Researcher: The target is a colicin D immunity protein domain-containing protein from Actinomycetes, possibly a single domain of it: MPENTGVGRQIAALRSFVAGSITGAELESVWFAGRRLAMAQGERVRQPFERMLDDVFFILEDEYCGDPALRGPEDLSDGAMQVRLESELDRLAALDGPP

The starting design is a nanobody: QVQLQESGGGLVQPGGSLRLSCAASGTDISRRSTGWYRQAPGKERELVASITRHDFIEYAESVEGRFTISRDNVKNTLYLQMNSLKPEDTAMYYCRDRRTDSWGQGTQVTVSS

Computed backbone of the complex, before any changes:
């Protein structure tokens, strides 16, 4: 994945969070900045890849809060989120070629 | 507990404008994925406009270009500016917090000559 693309930054943020090298708040910040950059640059990805990125979008909007002080009882824990996003990254690895 | 109170509805002529407000309590609305829905008599509730807590905005096709969703973090209030109103915009309008599935009680908008 090209490092300077919006999609590239989104994927790198997911990998860093799953690896434990960034916090949930950092994940949210970097991932959404990447999504805005991808939209602003007109980045296109194959439809199955787009669906995976959309699934991550809704997990981050609806199921997870990266700031523990704002986290409610129905939000995913950091550990559960790491497992969930690892599954999404496995879907990415199954896609041949670039996004 | 998240509580939402809509206001600003009323009777207006076609082509007119209204601004709906949704006052929130029990939370900071700048950190909420919230939206406006409407329900006309005999119809299902439908999305009108939404804004995510990360500021991604979506409009129903039927209102795009005429309606604007916004937030005021100081007043902790969600807004819907409705311009160029048409009779088919007549409905009860509700605000909703997506994460808790919380709804306000609604405010009636009636567009009639």
């Amino acid at each position: 994945m090209p490092e300077n693309t919006g999609v590239g930054r989104q994927i790198a943020a997911l990998r860093s969070f799953v690896a434990g090298s960034i916090t949930g708040a950092e994940l949210e910040s970097v991932w959404f900045a990447g999504r805005r950059l991808a939209m602003a640059q007109g980045e296109r990805v194959r439809q199955p890849f787009e669906r995976m990125l959309d699934d991550v979008f809704f997990i981050l909007e609806d199921e997870y809060c990266g700031d523990p002080a704002l986290r409610g009882p129905e939000d995913l824990s950091d550990g559960a989120m790491q497992v969930r996003l690892e599954s999404e990254l496995d879907r990415l690895a199954a896609l041949d070629g670039p996004p | 507990q998240v509580q939402l109170q809509e206001s600003g509805g009323g009777l207006v002529q076609p082509g007119g404008s209204l601004r709906l407000s949704c006052a929130a309590s029990g939370t900071d609305i700048s950190r909420r994925s919230t939206g406006w829905y409407r329900q006309a008599p005999g119809k299902e509730r439908e999305l009108v406009a939404s804004i995510t807590r990360h500021d991604f905005i979506e409009y129903a096709e039927s209102v795009e270009g005429r309606f604007t969703i916004s937030r005021d973090n100081v007043k902790n209030t969600l807004y819907l500016q409705m311009n160029s109103l048409k009779p088919e915009d007549t409905a009860m309008y509700y605000c909703r917090d997506r994460r808790t599935d919380s709804w306000g009680q609604g405010t009636q908008v009636t567009v009639s000559s």

How does it sit?

Modeller: All structures and binding effects here are computed, and only experiments could confirm them. Numbering runs sequentially along each chain, with no antibody scheme.

The site is mostly helical. In the binder's CDR2 loop, F56 rests against target F32, R35, R36, M39 and F57. Binder T52 and H54 hydrogen-bond to target E61, and binder R53 forms a salt bridge with target E28. R31 in CDR1 touches target L70, while R98 and R99 in CDR3 pair with target D62 and D75, respectively.

Researcher: What do the binder mutations T52→P + R53→T + R98→I do? The old residues meet target E61, E28 and D62.

Modeller: This mutant comes out behind the start in the prediction, with no reliable placement on the target. Removing partners for several acidic side chains probably hurts, though the effects can't be separated.

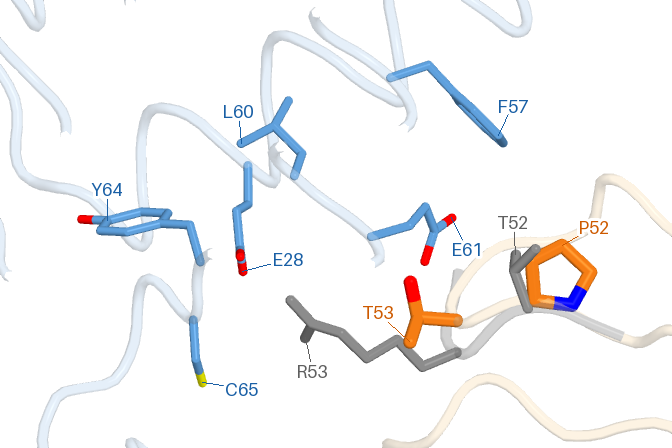
T52→P and R53→T overlaid on the starting pose near target E28 and E61, with old side chains gray, new ones orange and target residues blue. Dashes in these pictures mark polar contacts in a single prediction; the description keeps to bonds found in a majority of the models.

Researcher: What about R31→L + S33→R in CDR1? R31 lies against target L70, and S33 only grazes target E61.

Modeller: The pair comes out ahead in the prediction and becomes the parent sequence. L31 keeps the contact with target L70, R33 forms a salt bridge with target D62, and binder H54 gains a backbone hydrogen bond to target E61. Arginine plausibly reaches an acidic group that serine cannot, though either mutation could contribute.

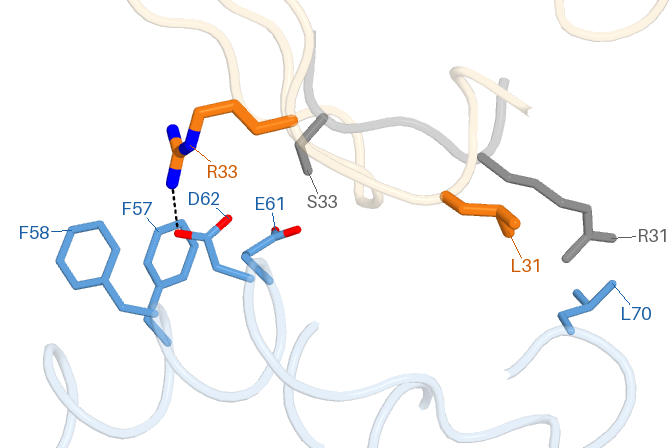
R31→L and S33→R with target E61, D62 and L70.

Researcher: And R32→E + F56→L + R99→Y? Both arginines now pair with target D75, and F56 sits against the patch around target F32 and F57.

Modeller: The prediction puts it far behind, without a dependable pose. Glutamate may repel target D75, and leucine may cover the patch less well than a flat ring.

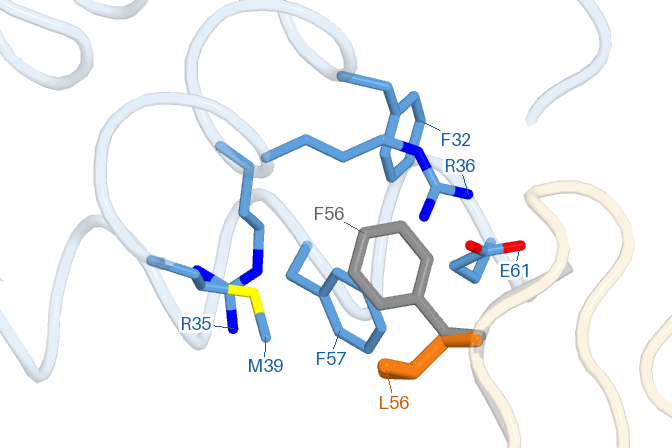
F56→L overlaid on the parent sequence's pose, with target F32, M39 and F57.

Researcher: Take H54→Y + D55→E + R99→D. H54 contacts target F32, R36 and E61, D55 brushes target R36, and R99 pairs with target D75.

Modeller: It comes out far behind, and its predicted placement is uncertain. Tyrosine may not reproduce histidine's hydrogen bond to target E61, and aspartate would bring a like charge toward target D75.

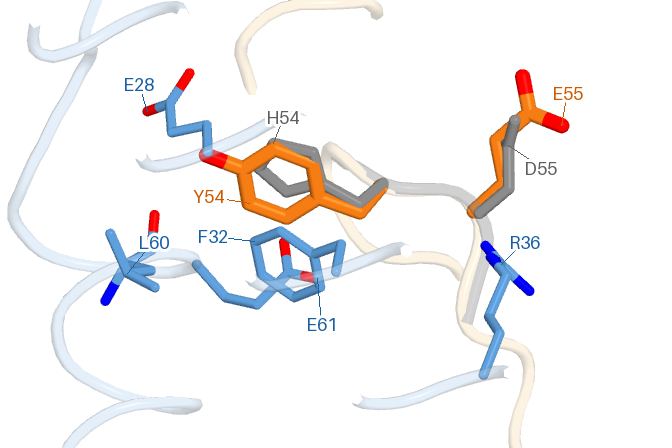
H54→Y and D55→E overlaid on the parent sequence's pose, with target F32, R36 and E61.

Researcher: How does T52→V + R99→S fare, given the old bonds to target E61 and D75?

Modeller: Far behind in the prediction, with no settled pose. Valine has roughly threonine's shape but lacks its hydroxyl, and serine cannot form a salt bridge. Either loss could matter.

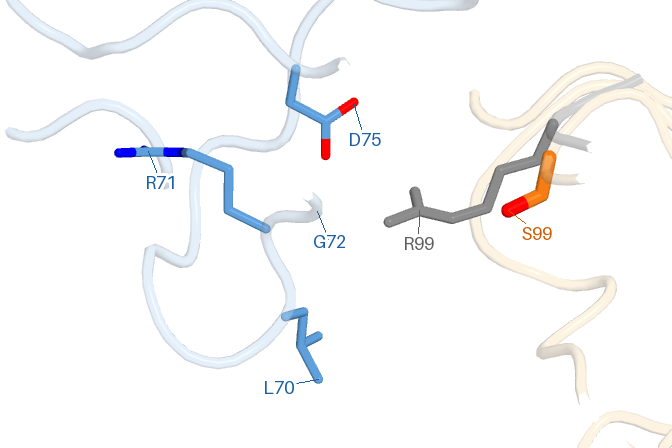
R99→S overlaid on the parent sequence's pose, with target L70 and D75.

Researcher: Consider R53→S + F56→L + R98→A. R53 contacts target E28, E61 and C65, F56 covers its patch, and R98 pairs with target D62.

Modeller: This mutant lands far behind in the prediction, and its contacts can't be trusted. The smaller side chains probably give up both charge pairing and buried surface.

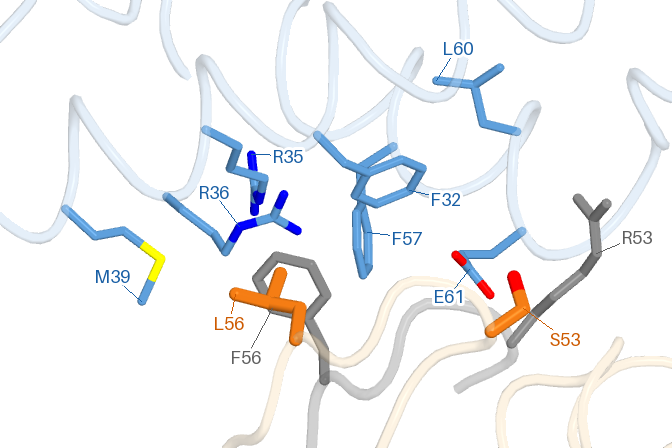
R53→S and F56→L with target F32, F57 and E61.

Researcher: What happens with H54→F + R99→T? H54 touches target F32 and bonds to target R36 and E61, while R99 pairs with target D75.

Modeller: It comes out behind in the prediction. F54 keeps target F32 and the backbone bond to target R36 but loses target E61, and T99 finds no steady partner. Binder T52 and R53 also lose hydrogen bonds to target E61, although T52 now touches target F57. Binder R98 trades its salt bridge with target D62 for a backbone bond. A nonpolar ring may preserve some packing while unsettling the polar network, but its effect isn't isolated.

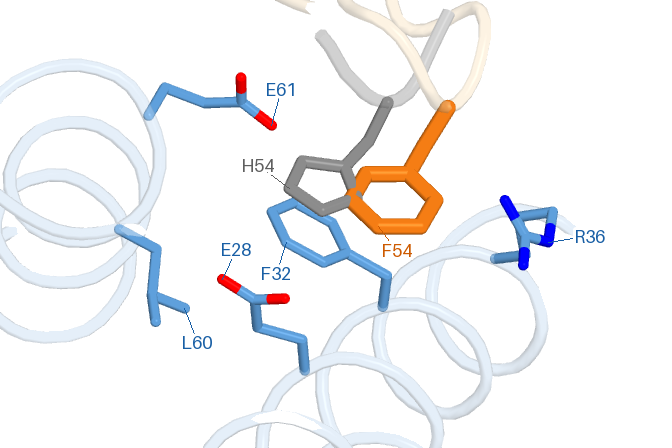
H54→F with target F32, R36 and E61.

Researcher: And R32→K alone, where arginine pairs with target D75?

Modeller: Lysine comes out ahead in the prediction and joins the parent sequence. It keeps that salt bridge and adds a hydrogen bond to the backbone of target Y64, so its compact charged tip may fit these target loops better. Meanwhile, binder L31 loses its packing against target L70, and binder R99 its salt bridge with target D75.

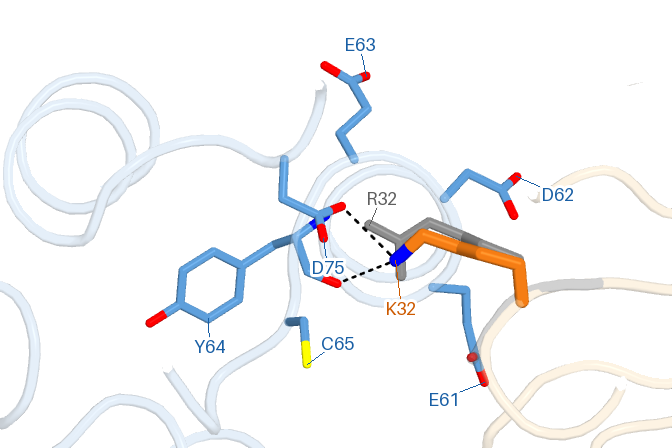
R32→K with target Y64 and D75.

Researcher: R33→S restores the starting residue. R33 currently lies against target F58 and pairs with target D62. What follows?

Modeller: The mutant falls far behind in the prediction, with no reliable pose. This isolates R33 as important in the parent sequence, probably because it has both the reach and the charge for target D62.

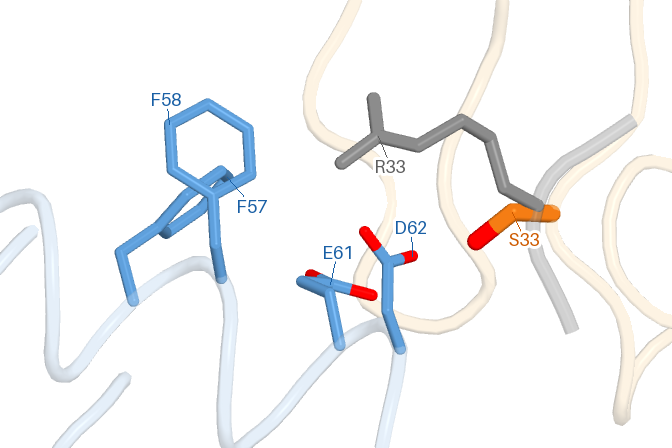
R33→S with target F58 and D62.

Researcher: What of T52→I + D55→Y + F56→M? T52 bonds to target E61, D55 grazes target R36, and F56 occupies its patch.

Modeller: It comes out far behind, with no clear predicted arrangement. Losing the hydroxyl or exchanging a rigid ring for flexible methionine could explain it. Tyrosine's part is unknown.

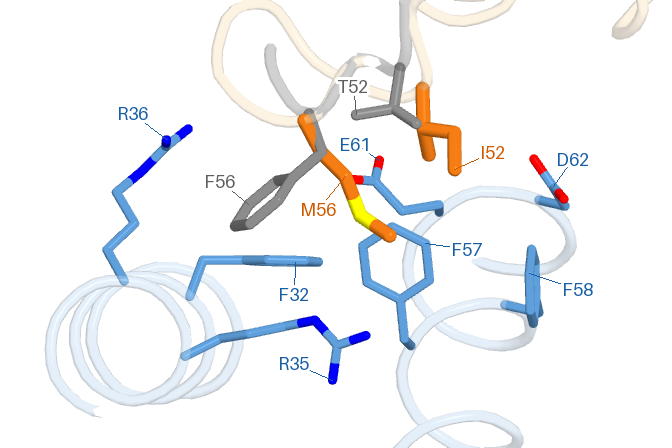
T52→I and F56→M overlaid on the parent sequence's pose, with target F32, F57 and E61.

Researcher: And F56→P, replacing the ring that meets target F32, R35, R36, M39 and F57?

Modeller: Proline leaves the design far behind in the prediction and without a credible placement. It offers much less surface to the patch and may also distort the CDR2 backbone.

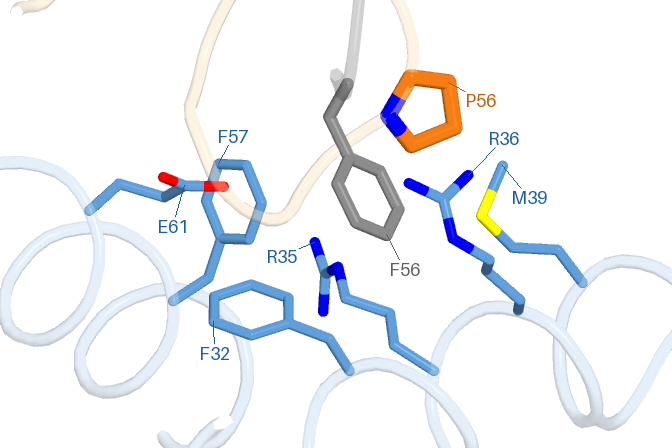
F56→P overlaid on the parent sequence's pose, with target F32, R35, R36, M39 and F57.

Researcher: How about R33→M + R53→Y? R33 contacts target F58 and D62, and R53 here makes a backbone hydrogen bond to target E61.

Modeller: Together they come out far behind in the prediction, with the pose unresolved. Both remove positive charge facing an acidic surface, which long or bulky neutral side chains probably cannot make up for.

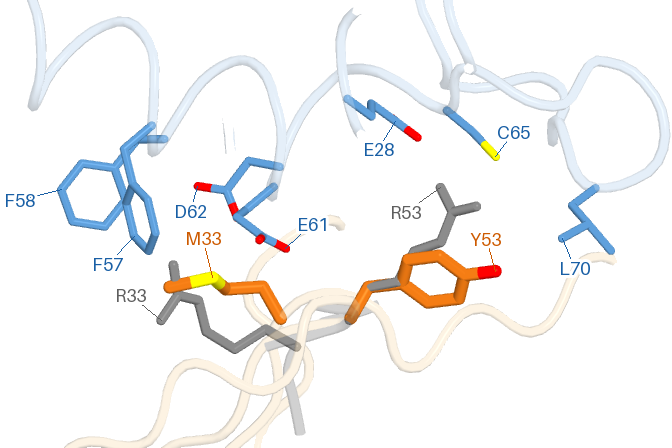
R33→M and R53→Y with target E28, F58, E61 and D62.

Researcher: What does T52→K do? Threonine sits against target E61 and hydrogen-bonds to it.

Modeller: The prediction places it far behind and gives no trustworthy pose. Lysine complements glutamate in charge, but it is probably too long for a spot where a short hydroxyl side chain already reaches.

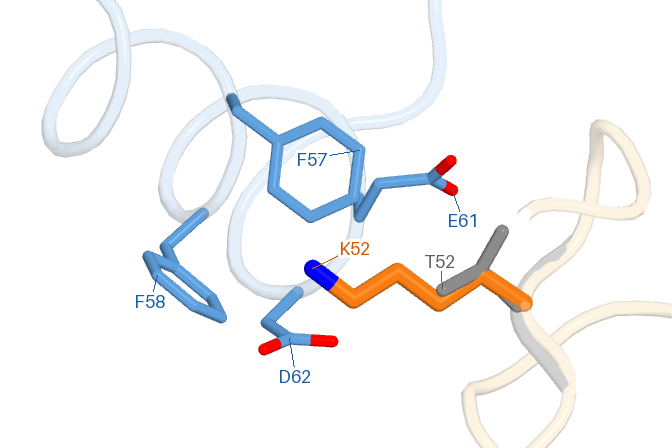
T52→K overlaid on the parent sequence's pose, with target F57, F58 and E61.

Researcher: In CDR3, what about R98→Q + R99→Y + T100→S? By now R98 only brushes target D62, R99 grazes target L70, and T100 has no steady contact.

Modeller: This mutant comes out ahead in the prediction, and all three mutations enter the parent sequence. Q98 hydrogen-bonds to the backbone of target D62 and Y99 to that of target L70, while S100 has no steady partner. Exchanging loosely engaged arginines for backbone bonds may explain the gain, though no single mutation can take the credit.

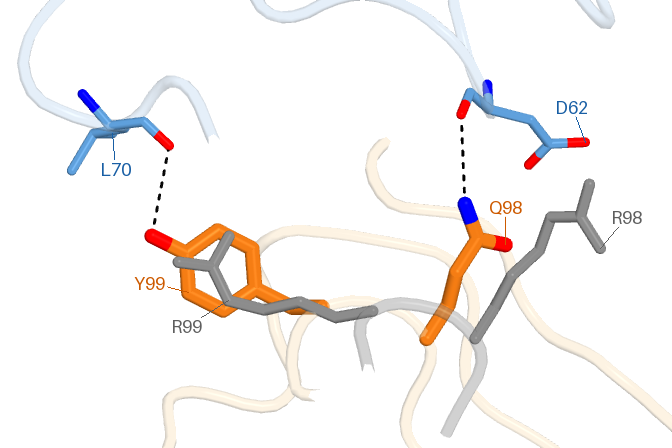
R98→Q and R99→Y with target D62 and L70.

Researcher: F56→Y adds a hydroxyl to the ring lying against target F32, R35, R36, M39 and F57. How does it compare?

Modeller: It comes out far behind in the prediction. Of that patch, Y56 keeps only target F57, and binder H54 loses its backbone bond to target R36. The snug, largely nonpolar site seems unable to accommodate the hydroxyl.

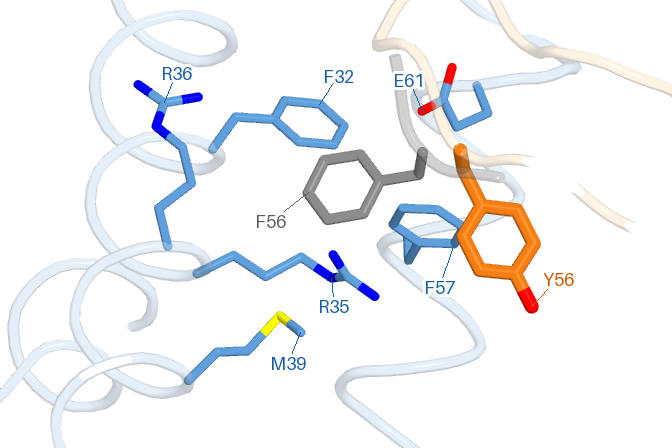
F56→Y with target F32, R36, M39 and F57.

Researcher: And R53→L? Here arginine has a salt bridge with target E28 and a backbone bond to target E61.

Modeller: Leucine falls far behind in the prediction, with no dependable placement. It cannot pair with target E28, a likely cost shared by the threonine, serine and tyrosine tried here in combinations.

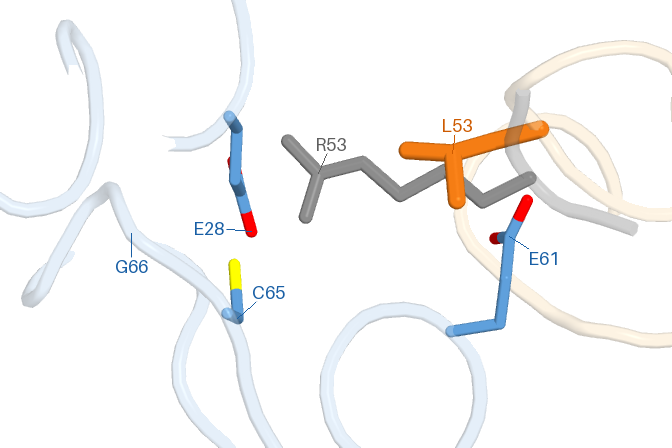
R53→L overlaid on the parent sequence's pose, with target E28 and E61.

Researcher: What about T52→I by itself, at the hydrogen bond to target E61?

Modeller: It comes out far behind, and the predicted pose is unreliable. Isoleucine adds bulk and removes the hydroxyl. Along with the proline, valine and lysine mutants, this suggests the position needs both small size and a hydrogen-bond donor.

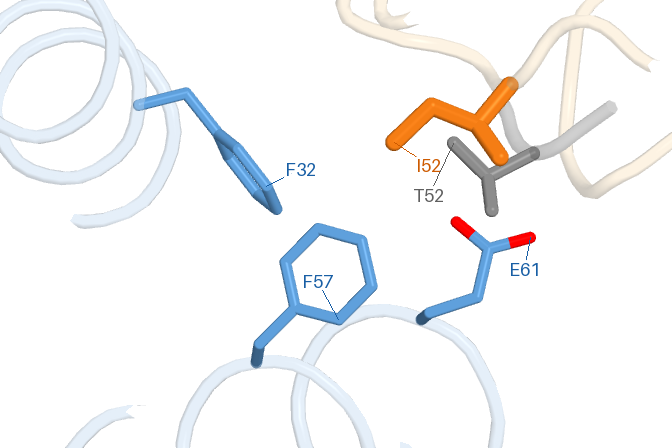
T52→I with target F32, F57 and E61.

Researcher: Which design is best overall?

Modeller: The one carrying R31→L + R32→K + S33→R + R98→Q + R99→Y + T100→S. It comes out far ahead of the start in the prediction, with moderate confidence in its modelled interface.

Its sequence is: QVQLQESGGGLVQPGGSLRLSCAASGTDISLKRTGWYRQAPGKERELVASITRHDFIEYAESVEGRFTISRDNVKNTLYLQMNSLKPEDTAMYYCRDQYSDSWGQGTQVTVSS

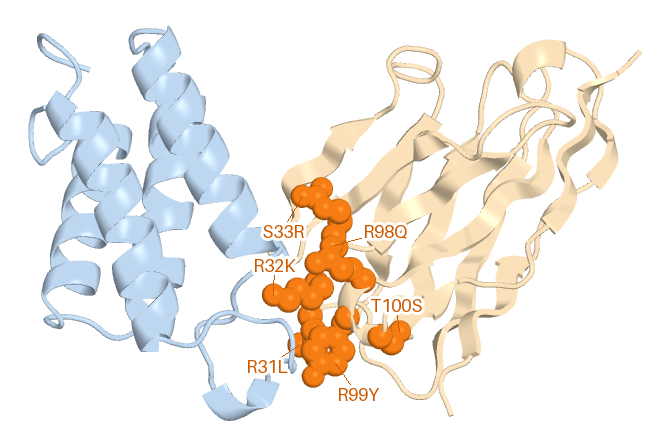
The final complex, with the target pale blue, the binder pale orange and side chains that differ from the start as orange spheres.

Researcher: What does this target want from a binder?

Modeller: The predictions favor keeping the CDR2 core. That means phenylalanine at binder position 56 against target F32, R35, R36, M39 and F57, and a small hydroxyl side chain at 52 for target E61. Arginine suits position 53, opposite target E28. Histidine at 54 both touches target F32 and bonds to target E61, though it is only changed alongside other residues.

Around that core, they favor positive charges placed to reach a partner: binder K32 for target D75 and the Y64 backbone, and binder R33 for target D62. In CDR3, neutral Q98 and Y99 suit the target backbone at D62 and L70, on the evidence of a combined mutant.

They disfavor removing the charge at binder positions 33 or 53, putting a long or nonpolar side chain at 52, and replacing F56, even with tyrosine.